Engineer: The target is 6-phosphogluconolactonase from bacteria.
Target sequence: MSVTIRTSDDPVAEAASALTSAIRDALADRQYVTVAVPGGSALAAWSRTAEELGEDLGRVRLTWVDERCVPVADPQSNRGQTHRSTDARAGDELPLWLDDETEGAAIARVRAGLKAWGCALDVSLLGMGPDGHIASLFPNRSWAGDTVMHIADSPKPPPHRMTLTLSMLATAQTSILVATGESKRDAMVALATGDPTLPAGGLPGLTVFTDLDFASGSTT
Starting minibinder, the first reference: QKLSPEESEVTYKKTIAIFFTYNRKKIAEAARAAGNDAYDSDDGGEGEEDSPEVKELRAKHTEFALKFLKLREERPPPEAFAALIAEYKQ

This is the structural model for those sequences.
Amino acid sequence: MSVTIRTSDDPVAEAASALTSAIRDALADRQYVTVAVPGGSALAAWSRTAEELGEDLGRVRLTWVDERCVPVADPQSNRGQTHRSTDARAGDELPLWLDDETEGAAIARVRAGLKAWGCALDVSLLGMGPDGHIASLFPNRSWAGDTVMHIADSPKPPPHRMTLTLSMLATAQTSILVATGESKRDAMVALATGDPTLPAGGLPGLTVFTDLDFASGSTT
Amino acid sequence: QKLSPEESEVTYKKTIAIFFTYNRKKIAEAARAAGNDAYDSDDGGEGEEDSPEVKELRAKHTEFALKFLKLREERPPPEAFAALIAEYKQ
């Protein structure tokens, strides 16, 4: 269960380069590529990639790894953050939450959309919180479920969220995680040492991009 | 008395789960007491420097994480891991 960790001075740029390459490699074999992205600081890697892809961006089907159950105009909306971070637009989008939607309606709609896209991701981009959560999958919580689930009691505000499940995230052949800053160090040590309470440990093909220096073990 | 490799892995994973769960709470509490709420947010702080107390907790946390990895190689009985957790929590 080793995790590939790459330390650099500009981990967002390195992650964006890896993300662009993964999307283009998948496009060599498929007409459309399904990509899931986060909000927060890791989103910057998507913004760079979206602008780099040019015409290929029309062949991307974009969804999110999680979403706050708030209006898209709210600063906390991951989809809203995505749209504000770049004018580039994927060929199609599957929002996890729509304004004024109920949780039951959102679950049904997202499950139908993912099924229409083949119930698999090709590439995921992730951030990781100081507690080691990814998406809205938190340590010591259940990550299991059918593709997407609603959370009513998130330990981090806001409490209501939609999240792809661990099994859905694990369908991605390439998973790219960006974690920067000293607040992430303890979670990074936990991930590197195999802490089973961290959901990222369950992701195949995971590469972590960080500015944190780990004394041994990391080579590119 | 050495555990089997399977028993040792189960014991190790239970132990590090306890250790890291406790550690995450301690670091977040210390950061919050110093006015840094980065550890309570989804994405963490944006360039805030850790207090001396948080830096000391991190150094201790890293030291003990390495002790758990080294102890794992000996496949010791569960009491050895429990003792190491108790030492860390003091």
Structures and changes in binding alike are computed here; none has been measured.

Engineer: The first candidate carries K13H + F20M, both on the binder's helix 1. Is it expected to keep, gain or lose binding to the target?

Analyst: It is predicted to lose binding, by a wide margin. In the reference, binder K13 lies against target P196, and binder F20 packs on target V189, A190 and D195. With both substitutions, the model can't place the binder with confidence. Methionine is nonpolar like phenylalanine but lacks its ring, which may matter, though K13H could share the blame.

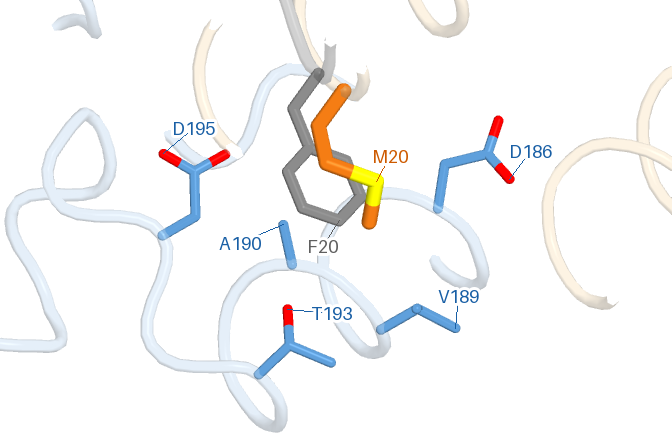
F20M in close-up, with the old side chain gray, the new one orange and target residues D186, V189, A190, T193 and D195 blue. In every panel, a dashed line is a polar contact in that particular model; only those that persist from model to model count as bonds in the text.

Engineer: Next is F20L + S41L, the second in a binder loop. Would it leave the binder binding any differently from the reference?

Analyst: Yes, far more weakly, by prediction. Binder F20 again gives up its ring, and its packing on target V189, A190 and D195 is no longer reliably modelled. Binder S41 only grazes target P130 and K156 to begin with, so the loss more likely starts at position 20, but the pair doesn't prove it.

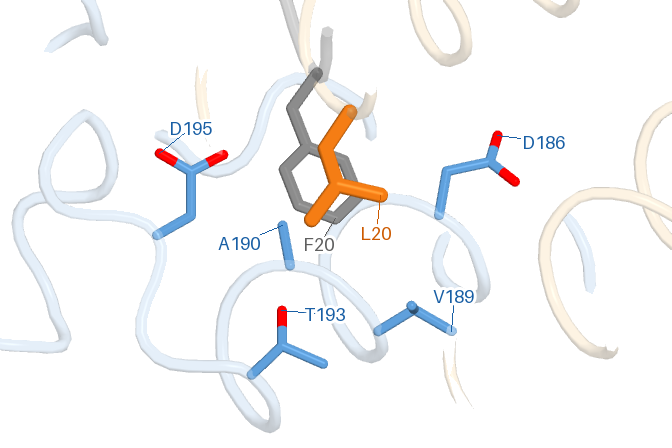
F20L in close-up, with target residues D186, V189, A190, T193 and D195.

Engineer: Would you keep or drop I16H + R24L, both on helix 1?

Analyst: Either way; predicted binding doesn't shift, so the starting design stays the reference. Binder R24 has a salt bridge with target D195, a hydrogen bond to T197 and packing on D131 and P139; L24 keeps only the D131 packing. Meanwhile binder H16 packs on target A190 and D195 and hydrogen-bonds to T193 and D195, where I16 only packed on D195 and P196. Those new polar contacts may offset the lost charge pair.

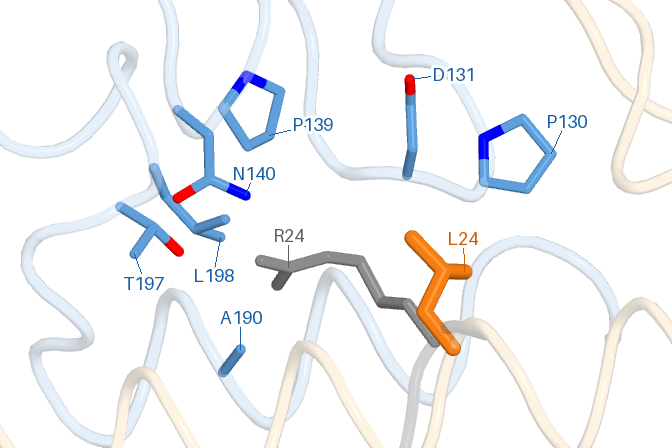
R24L in close-up, with target residues P130, D131, P139, N140, A190, T197 and L198.

Engineer: If F20K + I27V, again on helix 1, were the only difference from the reference, would binding remain the same?

Analyst: No, it would decrease greatly, according to the model. Binder F20 sits among target V189, A190 and D195, and binder I27 packs on target D186. Neither contact survives in a trustworthy pose. Lysine could pair with an acid such as D195, but its charge probably suits the nonpolar V189 and A190 poorly. I27V is a milder change, yet its share is unknown.

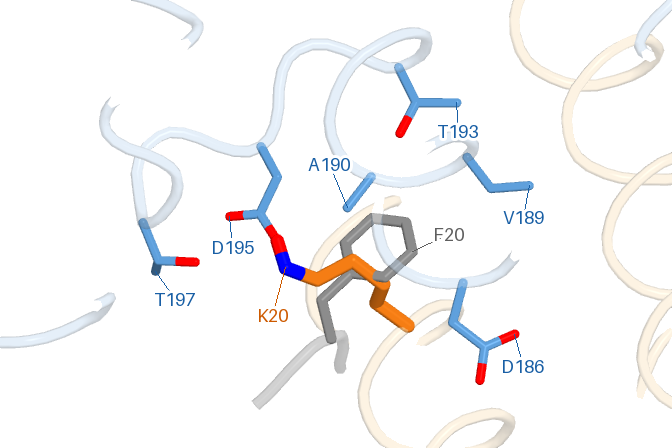
F20K in close-up, with target residues D186, V189, A190, T193, D195 and T197.

Engineer: We're deciding which candidates to keep. Should F20W + R24S bind worse than the reference?

Analyst: Yes, much worse, as predicted. Tryptophan keeps an aromatic ring at binder position 20 but is bulkier, perhaps too bulky beside target V189, A190 and D195. Serine at 24 also removes the positive charge that pairs with target D195. No dependable interface remains, and the two effects can't be separated.

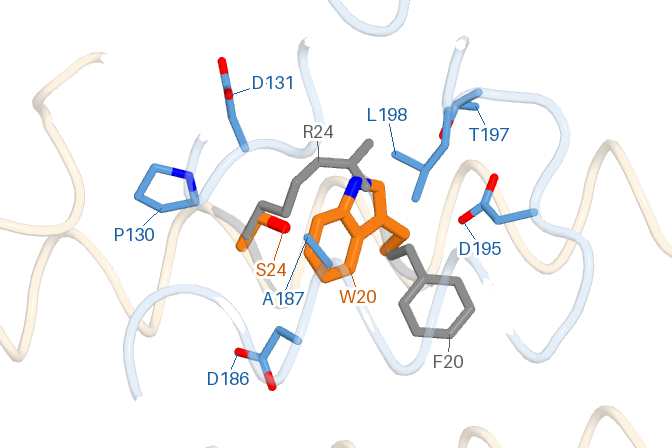
F20W and R24S in close-up, with target residues P130, D131, D186, A187, D195, T197 and L198.

Engineer: What about A17T + D50H, on helix 1 and in a loop: is binding expected to hold, rise or fall?

Analyst: It is predicted to fall, plainly but without collapse. Binder A17 packs on target P196, whereas T17 packs on T197 instead. Binder D50 sits near target E182, a like charge, and H50 makes no steady contact. Removing that repulsion should help if anything, so the contacts don't really explain the drop.

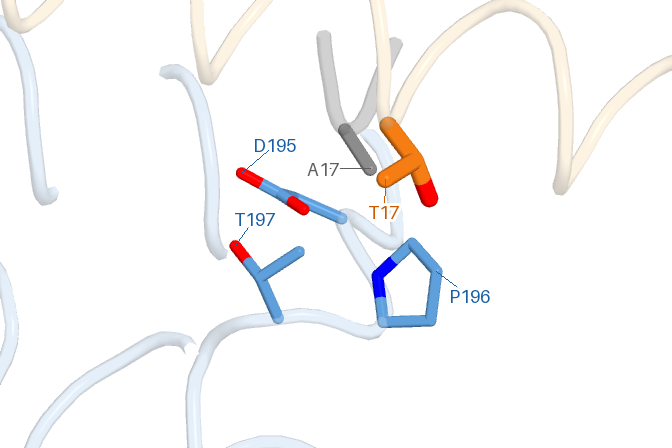
A17T in close-up, with target residues D195, P196 and T197.

Engineer: Would I27K + L69M, on helices 1 and 2, make the binder bind differently from the reference?

Analyst: No, essentially no differently in the predictions. Binder K27 still packs on target D186 and adds a salt bridge to it, but binder R58 loses its own salt bridge to that same residue. One positive charge may simply replace the other. Binder M69 packs on target T193 just as L69 did.

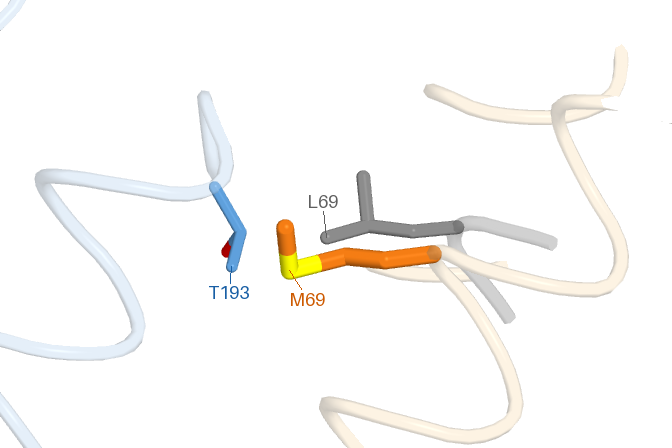
L69M in close-up, with target residue T193.

Engineer: Keep or drop Y39I + H61R, one in a loop and one on helix 2?

Analyst: Either way; the computed binding is about level. Binder Y39 packs on target P130 and S183, and its backbone hydrogen-bonds to K156; I39 makes only slight contact there. Binder R61 keeps the packing on target V189 that H61 had, and turns its packing on D186 into a salt bridge. That opposite-charge pair may make up for the weaker loop.

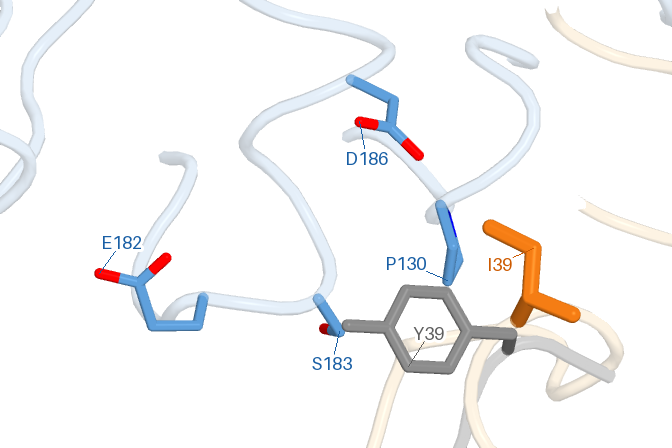
Y39I in close-up, with target residues P130, E182, S183 and D186.

Engineer: If F20Y + R24D were the only difference from the reference, would binding stay the same?

Analyst: No, a large decrease is predicted. Binder R24 is positive and pairs with target D195, with D131 also close; D24 would put a negative charge near both, and repulsion is a likely cost. Tyrosine keeps a ring at position 20 but adds a hydroxyl. With no firm pose, its effect stays unresolved.

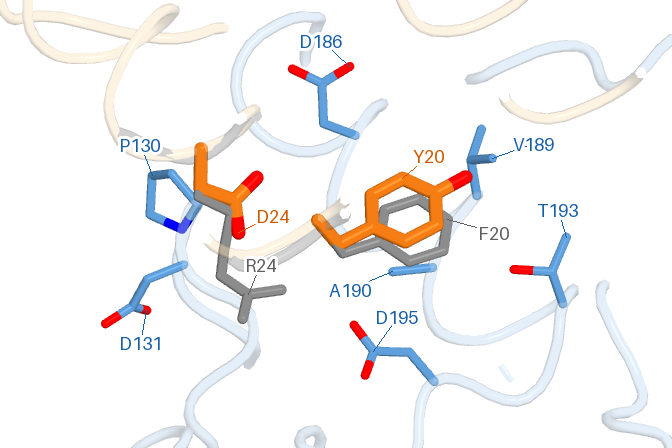
F20Y and R24D laid onto the earlier design's pose, with target residues P130, D131, D186, V189, A190, T193 and D195.

Engineer: Should I27N + Y39T, on helix 1 and in the loop, bind worse than the reference?

Analyst: Yes, far worse by prediction. Binder I27 loses its nonpolar side chain beside target D186, and Y39 swaps a large ring against target P130 and S183 for a small polar group. Less packing at both places may be why the modelled interface becomes unreliable, but neither substitution can be singled out.

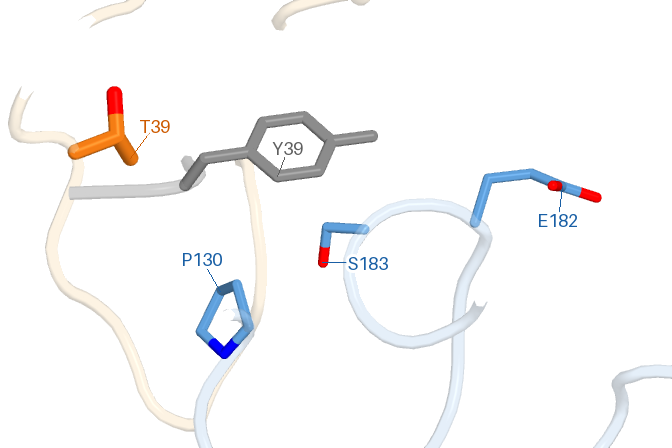
Y39T in close-up, with target residues P130, E182 and S183.

Engineer: Is F20L + D43E, on helix 1 and in the loop, likely to keep, gain or lose binding?

Analyst: Likely to lose it, and heavily, in the model. Binder D43 hydrogen-bonds to target S41 and forms a salt bridge with K184. Glutamate keeps the charge but is longer, which may disturb that fit. F20L is present too, as in an earlier candidate that fell just as far, so D43E can't be judged alone.

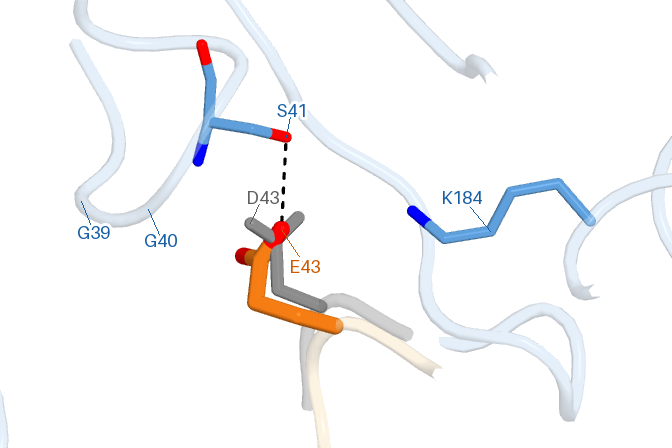
D43E in close-up, with target residues G39, G40, S41 and K184.

Engineer: Does D42E + R58Q, in the loop and on helix 2, change binding relative to the reference?

Analyst: Yes, it is predicted to be much weaker. Binder D42 pairs with target R68 and R161 and hydrogen-bonds to H133; E42 has the same charge on a longer side chain. Binder R58 forms a salt bridge with target D186, which uncharged glutamine can't. The lost charge is the clearer reason, but both changes may contribute.

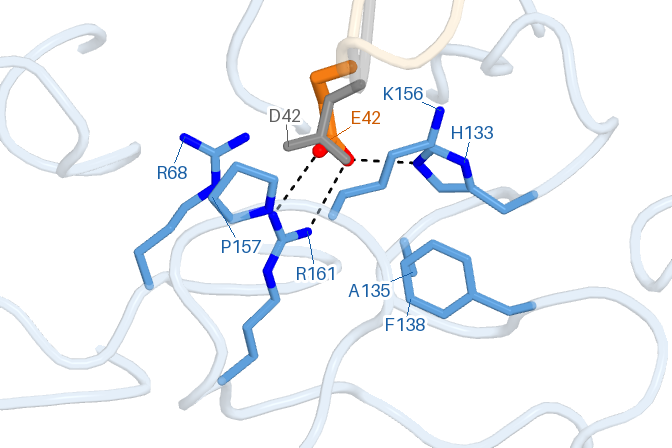
D42E in close-up, with target residues R68, H133, A135, F138, K156, P157 and R161.

Engineer: Would you keep F20H + R58M, on helices 1 and 2?

Analyst: Keep it; binding is predicted to improve greatly, and this candidate becomes the reference. Binder H20 retains the packing on target V189, A190 and D195 and adds a hydrogen bond to T193. Binder M58 still packs on target D186 but gives up R58's salt bridge there and its hydrogen bond to the backbone of E182. The gain therefore seems likelier to come from histidine, which is both aromatic and polar, though the pair alone doesn't settle it.

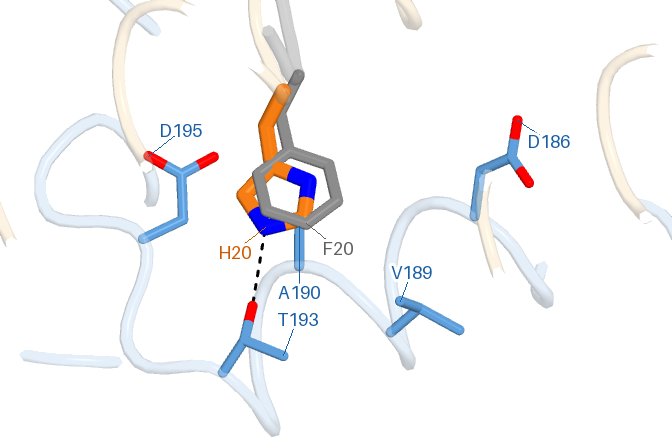
F20H in close-up, with target residues D186, V189, A190, T193 and D195.

Engineer: On that new reference, would binding stay the same with I16R + H61E?

Analyst: No, it would drop sharply, by prediction. Binder H61 packs on target D186 and V189 and hydrogen-bonds to D186; E61 would bring a negative charge to that acid, a probable source of repulsion. Binder I16, which packs on target T193, becomes long and charged. The model finds no convincing pose, and the blame can't be divided.

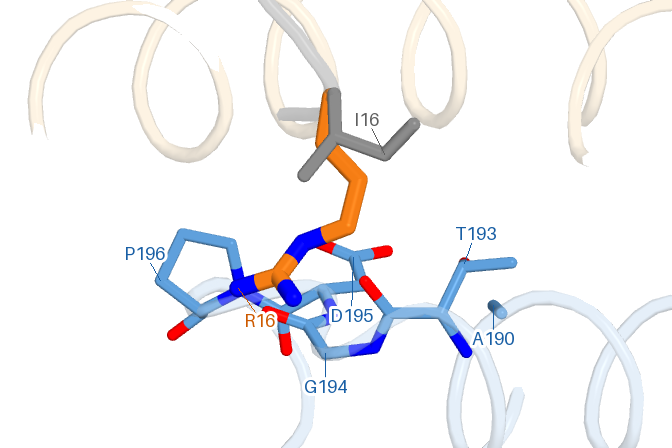
I16R laid onto the earlier design's pose, with target residues A190, T193, G194, D195 and P196.

Engineer: Should R24N + M58Y bind worse than the reference?

Analyst: Yes, far worse, the predictions say. Asparagine is polar but uncharged, so binder position 24 loses its salt bridge with target D195. Binder M58 packs on target D186, and nothing dependable shows what Y58 does instead. The lost charge is a plausible cause, not an isolated one.

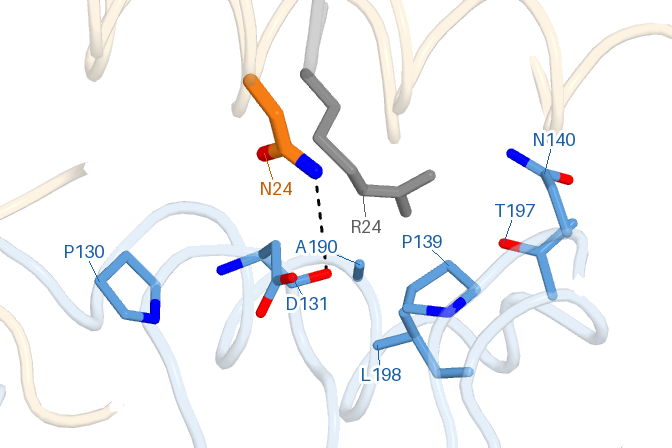
R24N in close-up, with target residues P130, D131, P139, N140, A190, T197 and L198.

Engineer: And T15S + M58R, on helices 1 and 2: keep, gain or lose?

Analyst: A gain is predicted, a clear one, and the reference moves to this candidate, which retains H20. Binder R58 regains the salt bridge with target D186 and the hydrogen bond to the backbone of E182, and packs on S183. Position 15 has no steady target contact before or after, so the restored arginine is the likelier source.

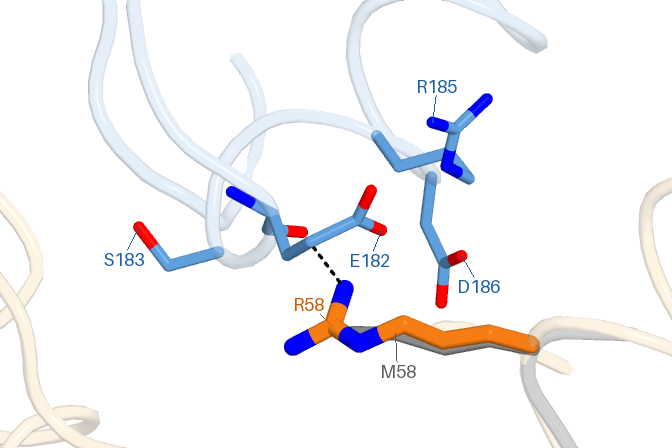
M58R in close-up, with target residues E182, S183, R185 and D186.

Engineer: Does E46D + L66Y, in the loop and on helix 2, bind any differently from this reference?

Analyst: No, about the same in the predictions, so the reference stands. Binder L66 packs on target G217; Y66 packs on A215 and S216 instead and hydrogen-bonds to their backbone. Binder E46 only skims target S41, and D46 doesn't hold even that. Why the new hydrogen bonds bring no predicted gain isn't clear from the contacts.

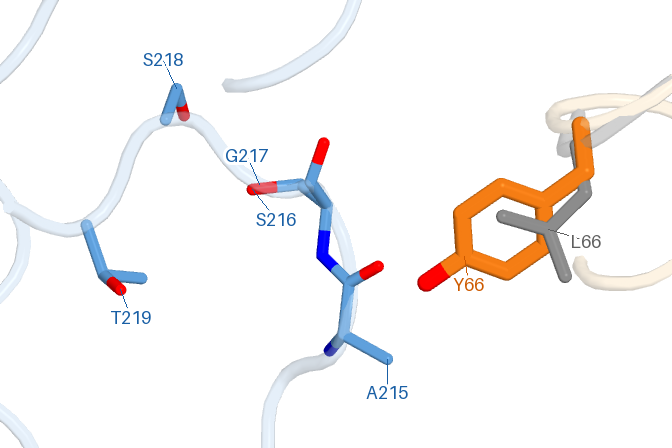
L66Y in close-up, with target residues A215, S216, G217, S218 and T219.

Engineer: Which candidate is the overall best?

Analyst: The T15S + M58R candidate. Since R58 is the original residue, it differs from the start only by T15S and F20H, and it is predicted to bind far better.
Final sequence: QKLSPEESEVTYKKSIAIFHTYNRKKIAEAARAAGNDAYDSDDGGEGEEDSPEVKELRAKHTEFALKFLKLREERPPPEAFAALIAEYKQ

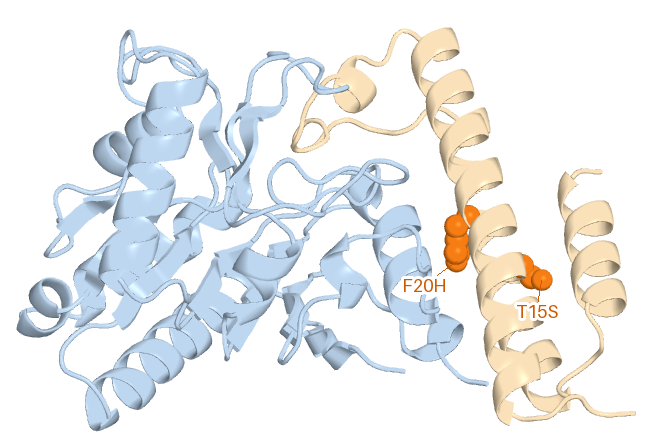
The whole final complex, with the target pale blue, the binder pale orange and the side chains that differ from the start as orange spheres.

Engineer: So what does this target want from a binder?

Analyst: The predictions favor a histidine at binder position 20, packed on target V189, A190 and D195 and bonded to T193. Every candidate with M, L, K, W or Y there fell far, though always alongside a second substitution. They also favor arginine at 58, facing target D186 and E182: restoring it came with a gain, and the only other change touched nothing on the target.

At 24, arginine pairs with target D195. S, D and N all came with large losses, but leucine was tolerated beside I16H, so the charge isn't strictly essential. Around target D186, position 61 accepts histidine or arginine, while glutamate looks risky; position 27 accepts isoleucine or lysine. In the loop, aspartates at 42 and 43 face target R68, R161 and K184, and the longer glutamate is best avoided, though neither swap was tested alone. Small A17 against target P196 also seems worth keeping.